Reading a nanobody interface on a glutaredoxin domain

The surface this nanobody covers on its target, a glutaredoxin domain-containing protein, is part helix and part loop, with hydrophobic side chains lying among acidic and other polar groups. Every structure and binding outcome here is computed, and none is measured.

Target sequence: MADIPIVYTLTVCPACDALRAAWKREGIEYEERRVDQSQDTLDEALDYADTVPIIIHPDGKVEVGFKGMTG

Starting nanobody, numbered sequentially rather than by an antibody scheme: QVQLVESGGGLVQAEGSLRLSCLVSGDVDILNLAGWYRQAPGKQREFVARINYDDRTDYADSVRGRFTISKDNSKKTLYLQMGSLQPEDTAVYYCRLLDYRLYWGQGTQVTVSS

Folding the sequences together gives this model.
Amino acid sequence: MADIPIVYTLTVCPACDALRAAWKREGIEYEERRVDQSQDTLDEALDYADTVPIIIHPDGKVEVGFKGMTG
Amino acid sequence: QVQLVESGGGLVQAEGSLRLSCLVSGDVDILNLAGWYRQAPGKQREFVARINYDDRTDYADSVRGRFTISKDNSKKTLYLQMGSLQPEDTAVYYCRLLDYRLYWGQGTQVTVSS
């Protein structure tokens, strides 16, 4: 758990859905944080970027979007 | 391009009521994660209320029970019903939408006299 990616998402979000499907298929474990479920979560995400998905890798690298898609 | 335009602000007496509207124009199918923020002179913009795609809402503690956020997807309009207004509610009110990306309106002034 501690060294898995954190992903900020929206519940209705085609780009987030693509990530969810791909990473389930690949067996990649991650911690999903839905920004529409908590104002604190949204505030955290917006410190990184103005869109979703936002991927925080265990090494600290931040990736915005998934396969060139957001929202 | 997506644009957000607030309206309905004005001058109101304490304990009064006011309804704000935010018209969303552009290529947006639904109001995904919409909200209201406010900024008083010399202060940072602060969260007021939010409404999710499924109509779940959340409010800042300072407005809970007095303000009601709502939306109408068919009209692409976000609303804020403000009741029991106090001078501390005086601010420029902004609507905000997170859909493809984050969009902000230009703001509407609300002034509550004592």

In the binder's CDR1 loop, N32 hydrogen-bonds to the backbone of target V12, and L33 nestles among target L10, V35, D36 and L42. Framework residues Y37 and F47 meet target Q39. In CDR2, R50 hydrogen-bonds to target Q39 and the backbone of V35, D36 and S38, N52 bonds to the backbone of target D36, and Y53 rests on target T11 and V12. In CDR3, L98 touches target L10, the Y100 backbone bonds to target T51, R101 forms a salt bridge with target D50, and L102 lies against target L46 and D50. All edits are to the binder.

Is the L33I/R50Y/R101K variant predicted to bind better or worse than the starting design?

Prediction: Much worse. No reliable bound arrangement emerges, so we can reason only from the old contacts. Isoleucine changes the shape offered to target L10 and V35, tyrosine cannot copy arginine's spread of hydrogen bonds, and lysine shortens the reach toward target D50. Any of these could contribute.

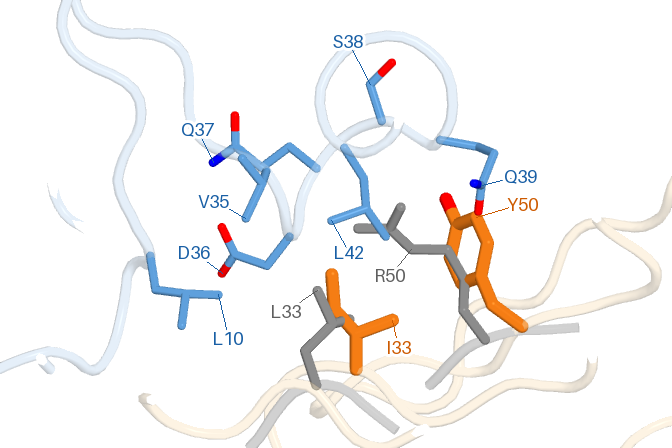
R50Y and L33I are shown near target L10, V35, D36 and Q39, with old side chains gray, new ones orange and target residues blue. These views use one predicted model apiece and draw its polar contacts as dashes; a bond that most other predictions lack is treated as absent in the text.

Would you expect L33F/Y53S/D99Y to keep, gain or lose binding?

Prediction: It is likely to lose a great deal, and its placement becomes uncertain. Phenylalanine may crowd the space beside target V35 and L42, while serine removes the ring covering target T11 and V12. Binder D99 only grazes the target beforehand.

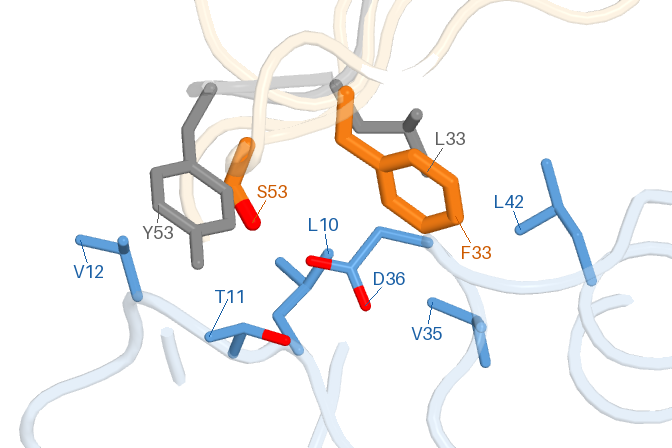
L33F and Y53S are overlaid on the earlier pose beside target T11, V12, V35 and L42.

Is R50H/Y53F/L98I worth making?

Prediction: Probably not, as computed binding falls sharply. With no dependable complex to inspect, we can only suspect that histidine fits poorly near target D36, or that isoleucine's earlier branch spoils the fit against target L10.

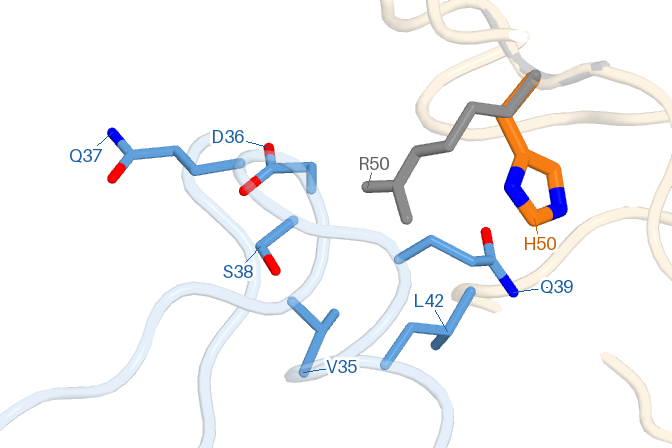
R50H is overlaid on the earlier pose near target V35, D36, S38 and Q39.

Does R50Q/N52R/Y100S favor or disfavor binding?

Prediction: It favors binding, and this variant becomes the running best. Binder Q50 only brushes target Q39 and L42, giving up arginine's hydrogen bonds, while R52 keeps the bond to the backbone of target D36. S100 still bonds to target T51 through its backbone, which needs no ring. Elsewhere, binder R101 gains packing against target D50, and L33 loses it against target V35.

These contacts do not readily explain the gain. A positive charge at position 52 may suit the acidic target D36, but no edit is tested alone.

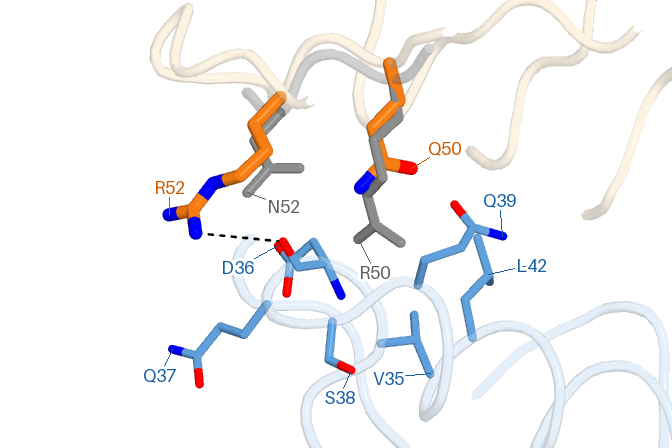
R50Q and N52R appear beside target D36, Q39 and L42.

Should Q50R/R52T/Y53F bind better or worse than the running best?

Prediction: Better; modelled binding improves. The restored R50 bonds to the backbone of target D36 and lies along S38 and Q39. The small T52 rests against target D36 in place of R52's hydrogen bond, and F53 covers target T11 and V12 as tyrosine does. Binder L33 regains target V35, while R101 loosens from target D50.

Perhaps arginine fits better at 50 with a compact neighbor at 52, though the credit cannot be divided. This variant, still carrying S100, becomes the running best.

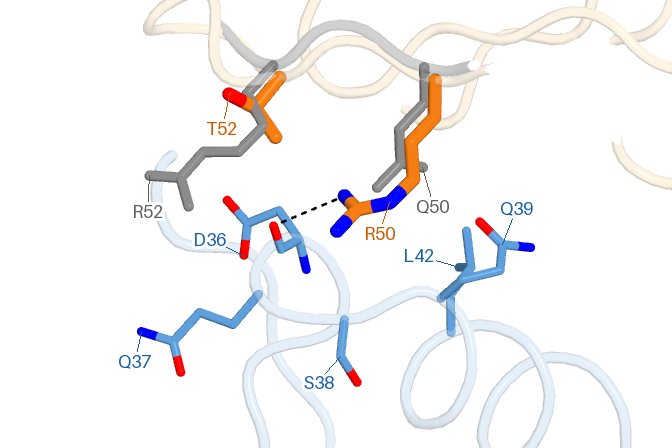
Q50R and R52T are drawn with target D36, S38 and Q39.

Is R50K/F53V/L102S expected to keep, gain or lose binding?

Prediction: A heavy loss is likely, and the binder finds no convincing seat. Lysine keeps the charge but lacks the flat, branched tip that arginine offers the backbone of target D36. Valine gives target T11 and V12 less surface, and serine withdraws a hydrophobic partner from target L46, so the damage may be shared.

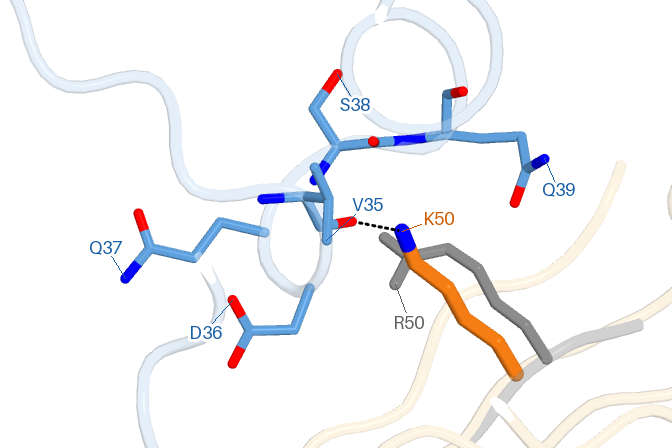
R50K is shown beside target D36, S38 and Q39.

Would V28I/D29S/F53Y be worth a try?

Prediction: Not for binding, which is expected to stay about the same, so the running best stands. Binder positions 28 and 29 have no consistent contact with the target before or after. Tyrosine covers target T11 and V12 just as phenylalanine does, suggesting that its hydroxyl matters little.

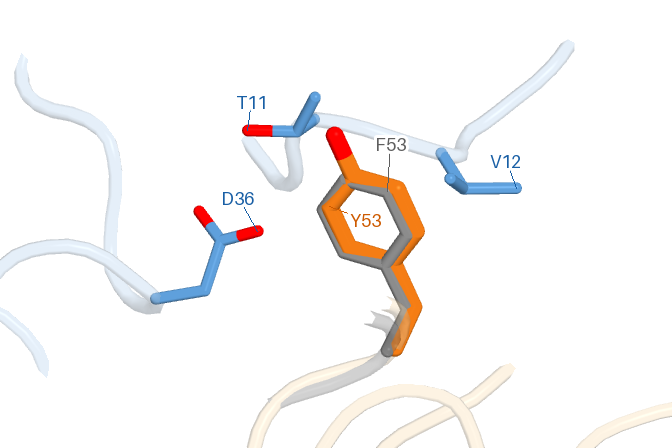
F53Y appears with target T11, V12 and D36.

Does F53K/R56N/R101D help or hinder binding?

Prediction: It hinders binding severely, leaving no trustworthy complex. Lysine puts a charge where a ring covers target V12. In the running best, binder R56 bonds to the backbone of target D36, which asparagine may not reach. Binder R101 only skims target D50, but an aspartate there could repel it.

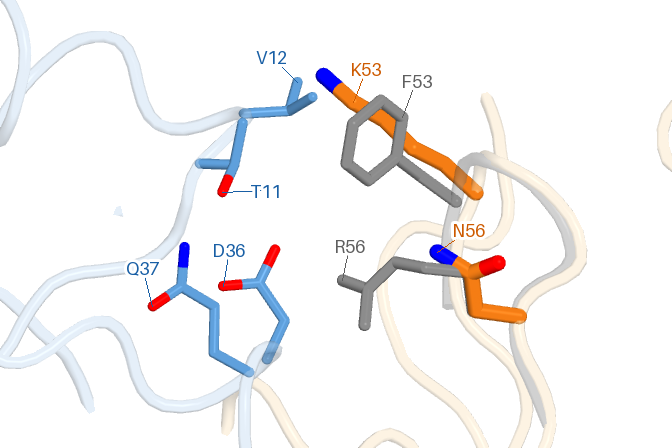
F53K and R56N are overlaid on the earlier pose near target T11, V12 and D36.

Will R56K/L98P/L102Y bind better or worse than the running best?

Prediction: Far worse, with the binder's position unresolved. Lysine may miss the bond to target D36. Proline removes the leucine touching target L10 and constrains the CDR3 backbone, while tyrosine may be too bulky beside target L46 and D50.

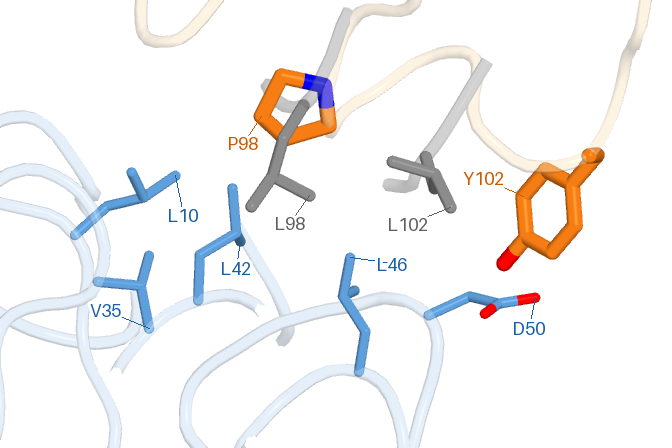
L102Y and L98P are overlaid on the earlier pose beside target L10, L46 and D50.

What about L33R/L98Q/L102A: is binding kept, gained or lost?

Prediction: Much of it is likely lost, and no clear binding mode remains. Three binder leucines that cover target L10, V35, L42 and L46 become charged, polar and small, respectively. This plausibly leaves the hydrophobic patch without a matching surface, and burying arginine there would be costly.

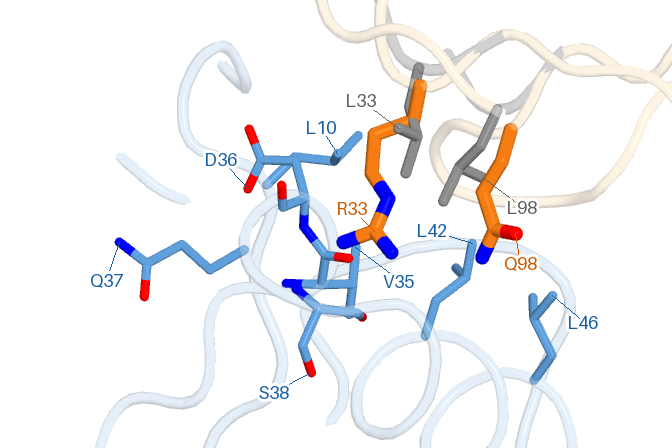
L33R and L98Q are overlaid on the earlier pose near target L10, V35, L42 and L46.

Is there a case for making N32D/F53V/L102I?

Prediction: Probably not; binding is expected to drop steeply. The new contacts cannot be read reliably. Aspartate lacks the amide hydrogens that asparagine can offer the backbone of target V12, valine removes the neighboring ring, and isoleucine reshapes the surface facing target L46. Any of them might be responsible.

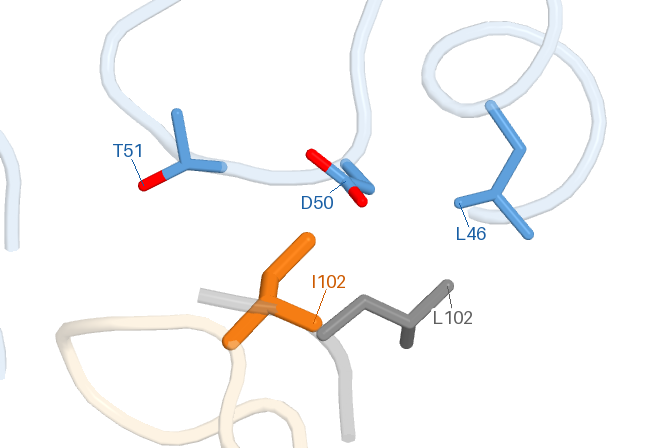
L102I is drawn with target L46, D50 and T51.

Is F53D/S100F/L102P favorable or unfavorable for binding?

Prediction: Strongly unfavorable, with no settled placement. Aspartate brings charge to the hydrophobic target V12. Binder L102 shares a backbone hydrogen bond with target D50, which proline, lacking an amide hydrogen, could disrupt. S100F seems a weaker suspect, since tyrosine at that position bonds to target T51 in the starting design.

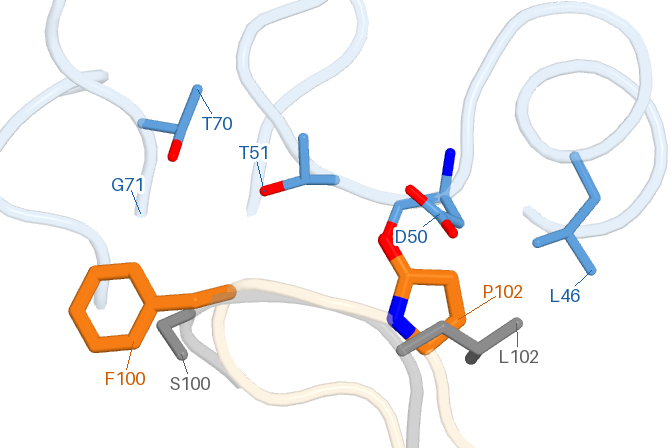
S100F and L102P appear near target L46, D50, T51 and G71.

Do you expect L33Y/R50T/R96V to bind better or worse than the running best?

Prediction: Binding drops a long way, and the complex is poorly defined. Tyrosine may overfill leucine's place between target L10 and L42. Threonine probably cannot reach target D36, although an earlier improved variant manages without that bond from position 50. Binder R96 has only glancing contact with target Q39, L42 and L46 to lose.

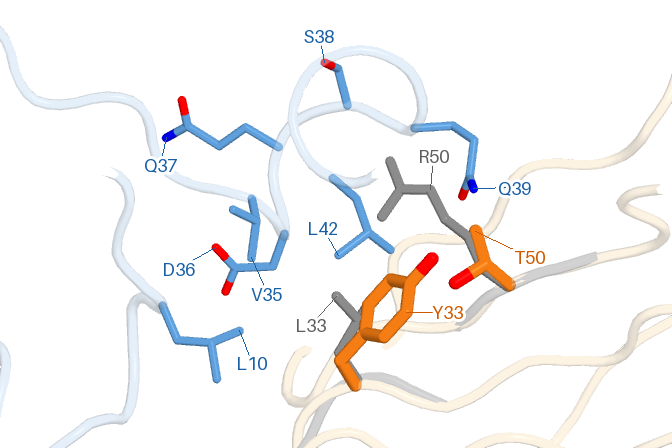
L33Y and R50T are overlaid on the earlier pose beside target L10, D36, Q39 and L42.

Does N32Y/R56I/L102F keep, gain or lose binding?

Prediction: It is likely to lose badly, and no firm arrangement appears. Tyrosine may not reproduce the bond to the backbone of target V12, and isoleucine's side chain cannot make the one to target D36. Phenylalanine stays hydrophobic but may be the wrong shape beside target L46.

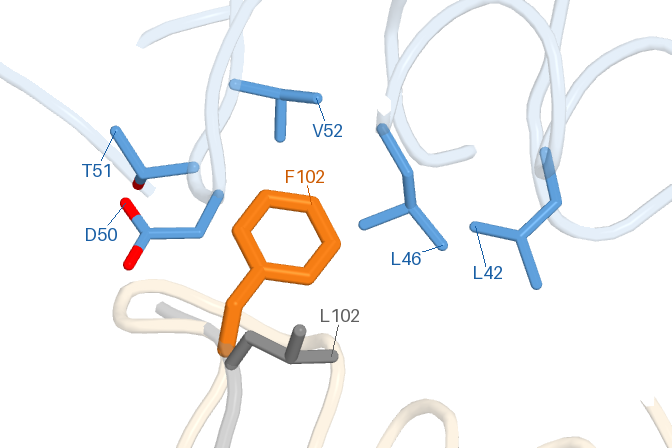
L102F is shown near target L42, L46, D50 and T51.

Is I30T/N32L/L33V worth ordering?

Prediction: Probably not, given a large computed fall in binding and an uncertain fit. Binder I30 hardly meets target V12, so suspicion falls on the other edits. Leucine at 32 has no side-chain group to bond with that residue's backbone, and valine at 33 may be too short to span target L10, V35 and L42.

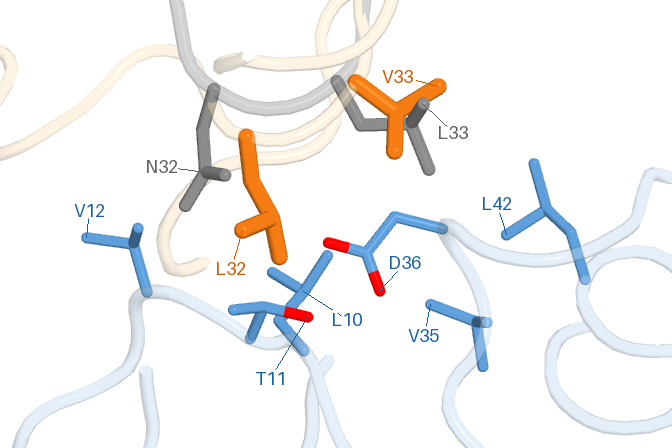
L33V and N32L are overlaid on the earlier pose near target L10, V12, V35 and L42.

Does N32F/L33F/R56Y work for or against binding?

Prediction: Heavily against, and the binder cannot be placed with confidence. Rings replace the side chains bonding to the backbone at target V12 and D36, along with the leucine beside target V35. Added hydrophobic bulk seems a poor substitute for those specific fits.

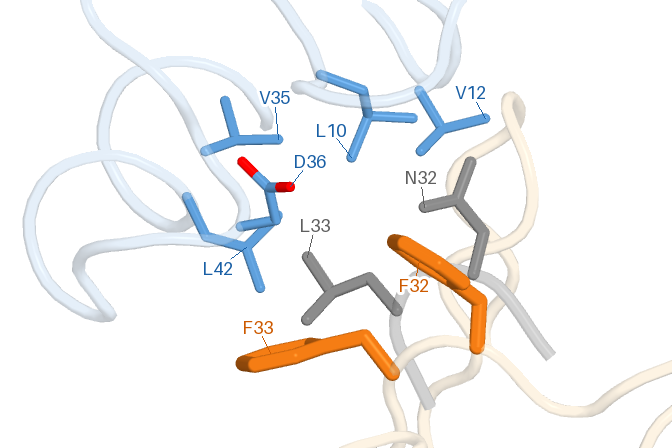
L33F and N32F are drawn with target L10, V12, V35 and L42.

Is L33P/F53L/R96E a better or worse binder than the running best?

Prediction: Much worse, with no credible bound structure. Proline may distort CDR1 and leave a gap near target L10 and V35. Leucine lacks the flat face that covers target T11 and V12, and glutamate reverses a charge at the edge of a site that already holds acidic groups.

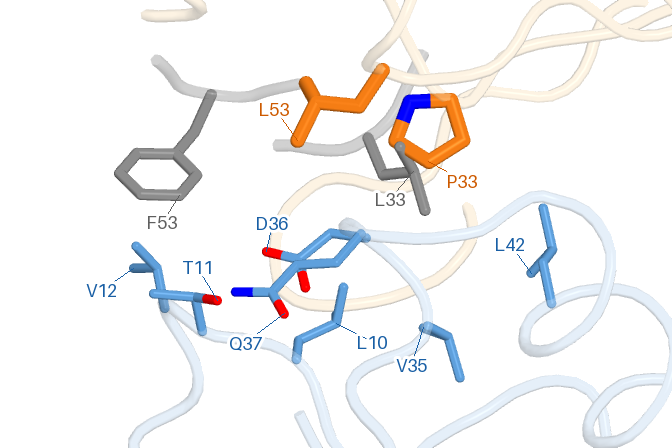
L33P and F53L appear beside target L10, T11, V12 and V35.

Should N32L/T52V/L98P keep, gain or lose binding?

Prediction: A large loss is expected, and the new contacts are unclear. Valine resembles threonine in shape but offers target D36 no hydroxyl. The other edits look more disruptive, removing the amide that bonds to target V12 and the leucine that meets target L10.

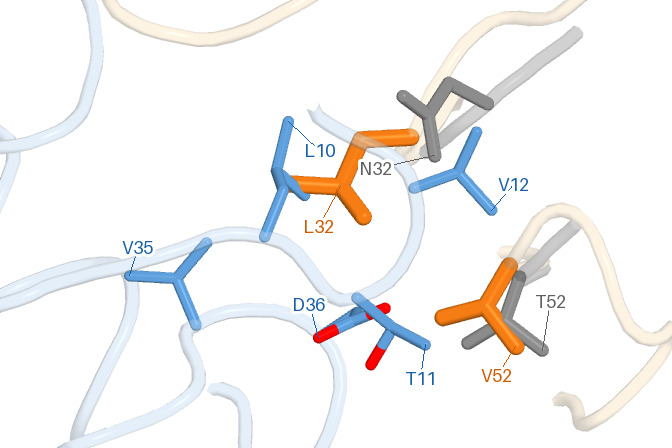
N32L and T52V are overlaid on the earlier pose near target T11, V12 and D36.

Would R56Y/L98Q/R101G repay the effort?

Prediction: Probably not; modelled binding falls steeply, without a dependable complex. Tyrosine may forfeit the bond to target D36, and glutamine sets a polar group against target L10. Glycine gives up only light contact with target D50 and T51, but could loosen CDR3.

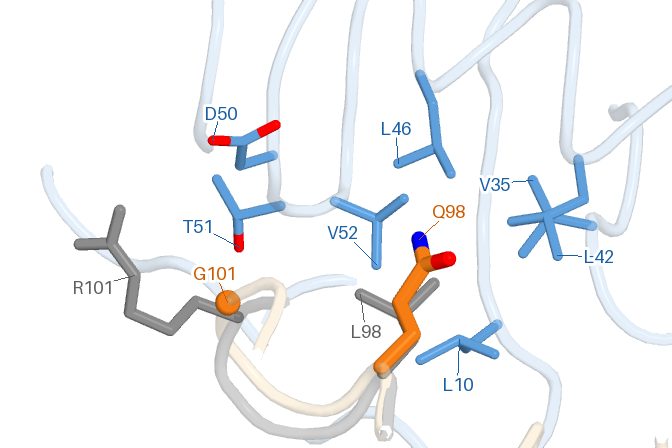
L98Q and R101G are overlaid on the earlier pose beside target L10, D50 and T51.

The best design overall is the Q50R/R52T/Y53F variant. It differs from the start by N52T/Y53F/Y100S and is predicted to bind better, with a confidently modelled interface.

Final nanobody: QVQLVESGGGLVQAEGSLRLSCLVSGDVDILNLAGWYRQAPGKQREFVARITFDDRTDYADSVRGRFTISKDNSKKTLYLQMGSLQPEDTAVYYCRLLDSRLYWGQGTQVTVSS

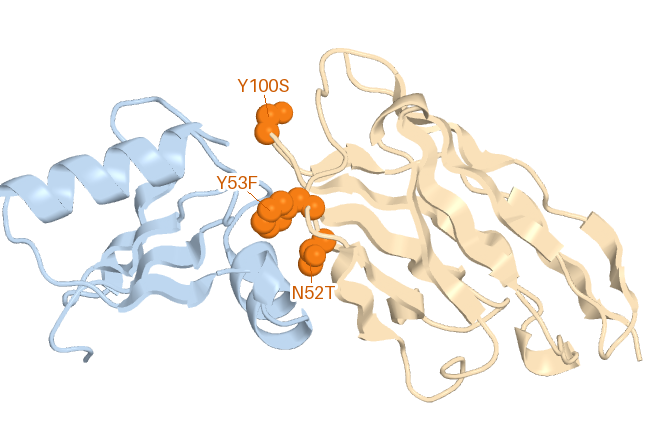
The whole final complex shows the target in pale blue and the binder in pale orange, with the side chains changed by N52T/Y53F/Y100S as orange spheres.

So what does this target want from a binder? The predictions favor leucines at binder positions 33, 98 and 102, over the hydrophobic patch of target L10, V35, L42 and L46, and phenylalanine or tyrosine at 53, over target T11 and V12. Around these they favor hydrogen bonds to the target's backbone, from binder N32 to target V12 and from binder R50 and R56 to target D36, though glutamine at 50 is tolerated alongside arginine at 52. The best design has a compact threonine at 52 and a serine at 100, whose backbone makes the bond. Binder Y37 and F47 meet target Q39 but go untested.

The predictions disfavor variants that reshape those leucines, remove the ring at 53, or replace N32 or R56. Even conservative swaps appear among the large predicted losses, but every edit comes with others, so each warning is an inference from the pattern.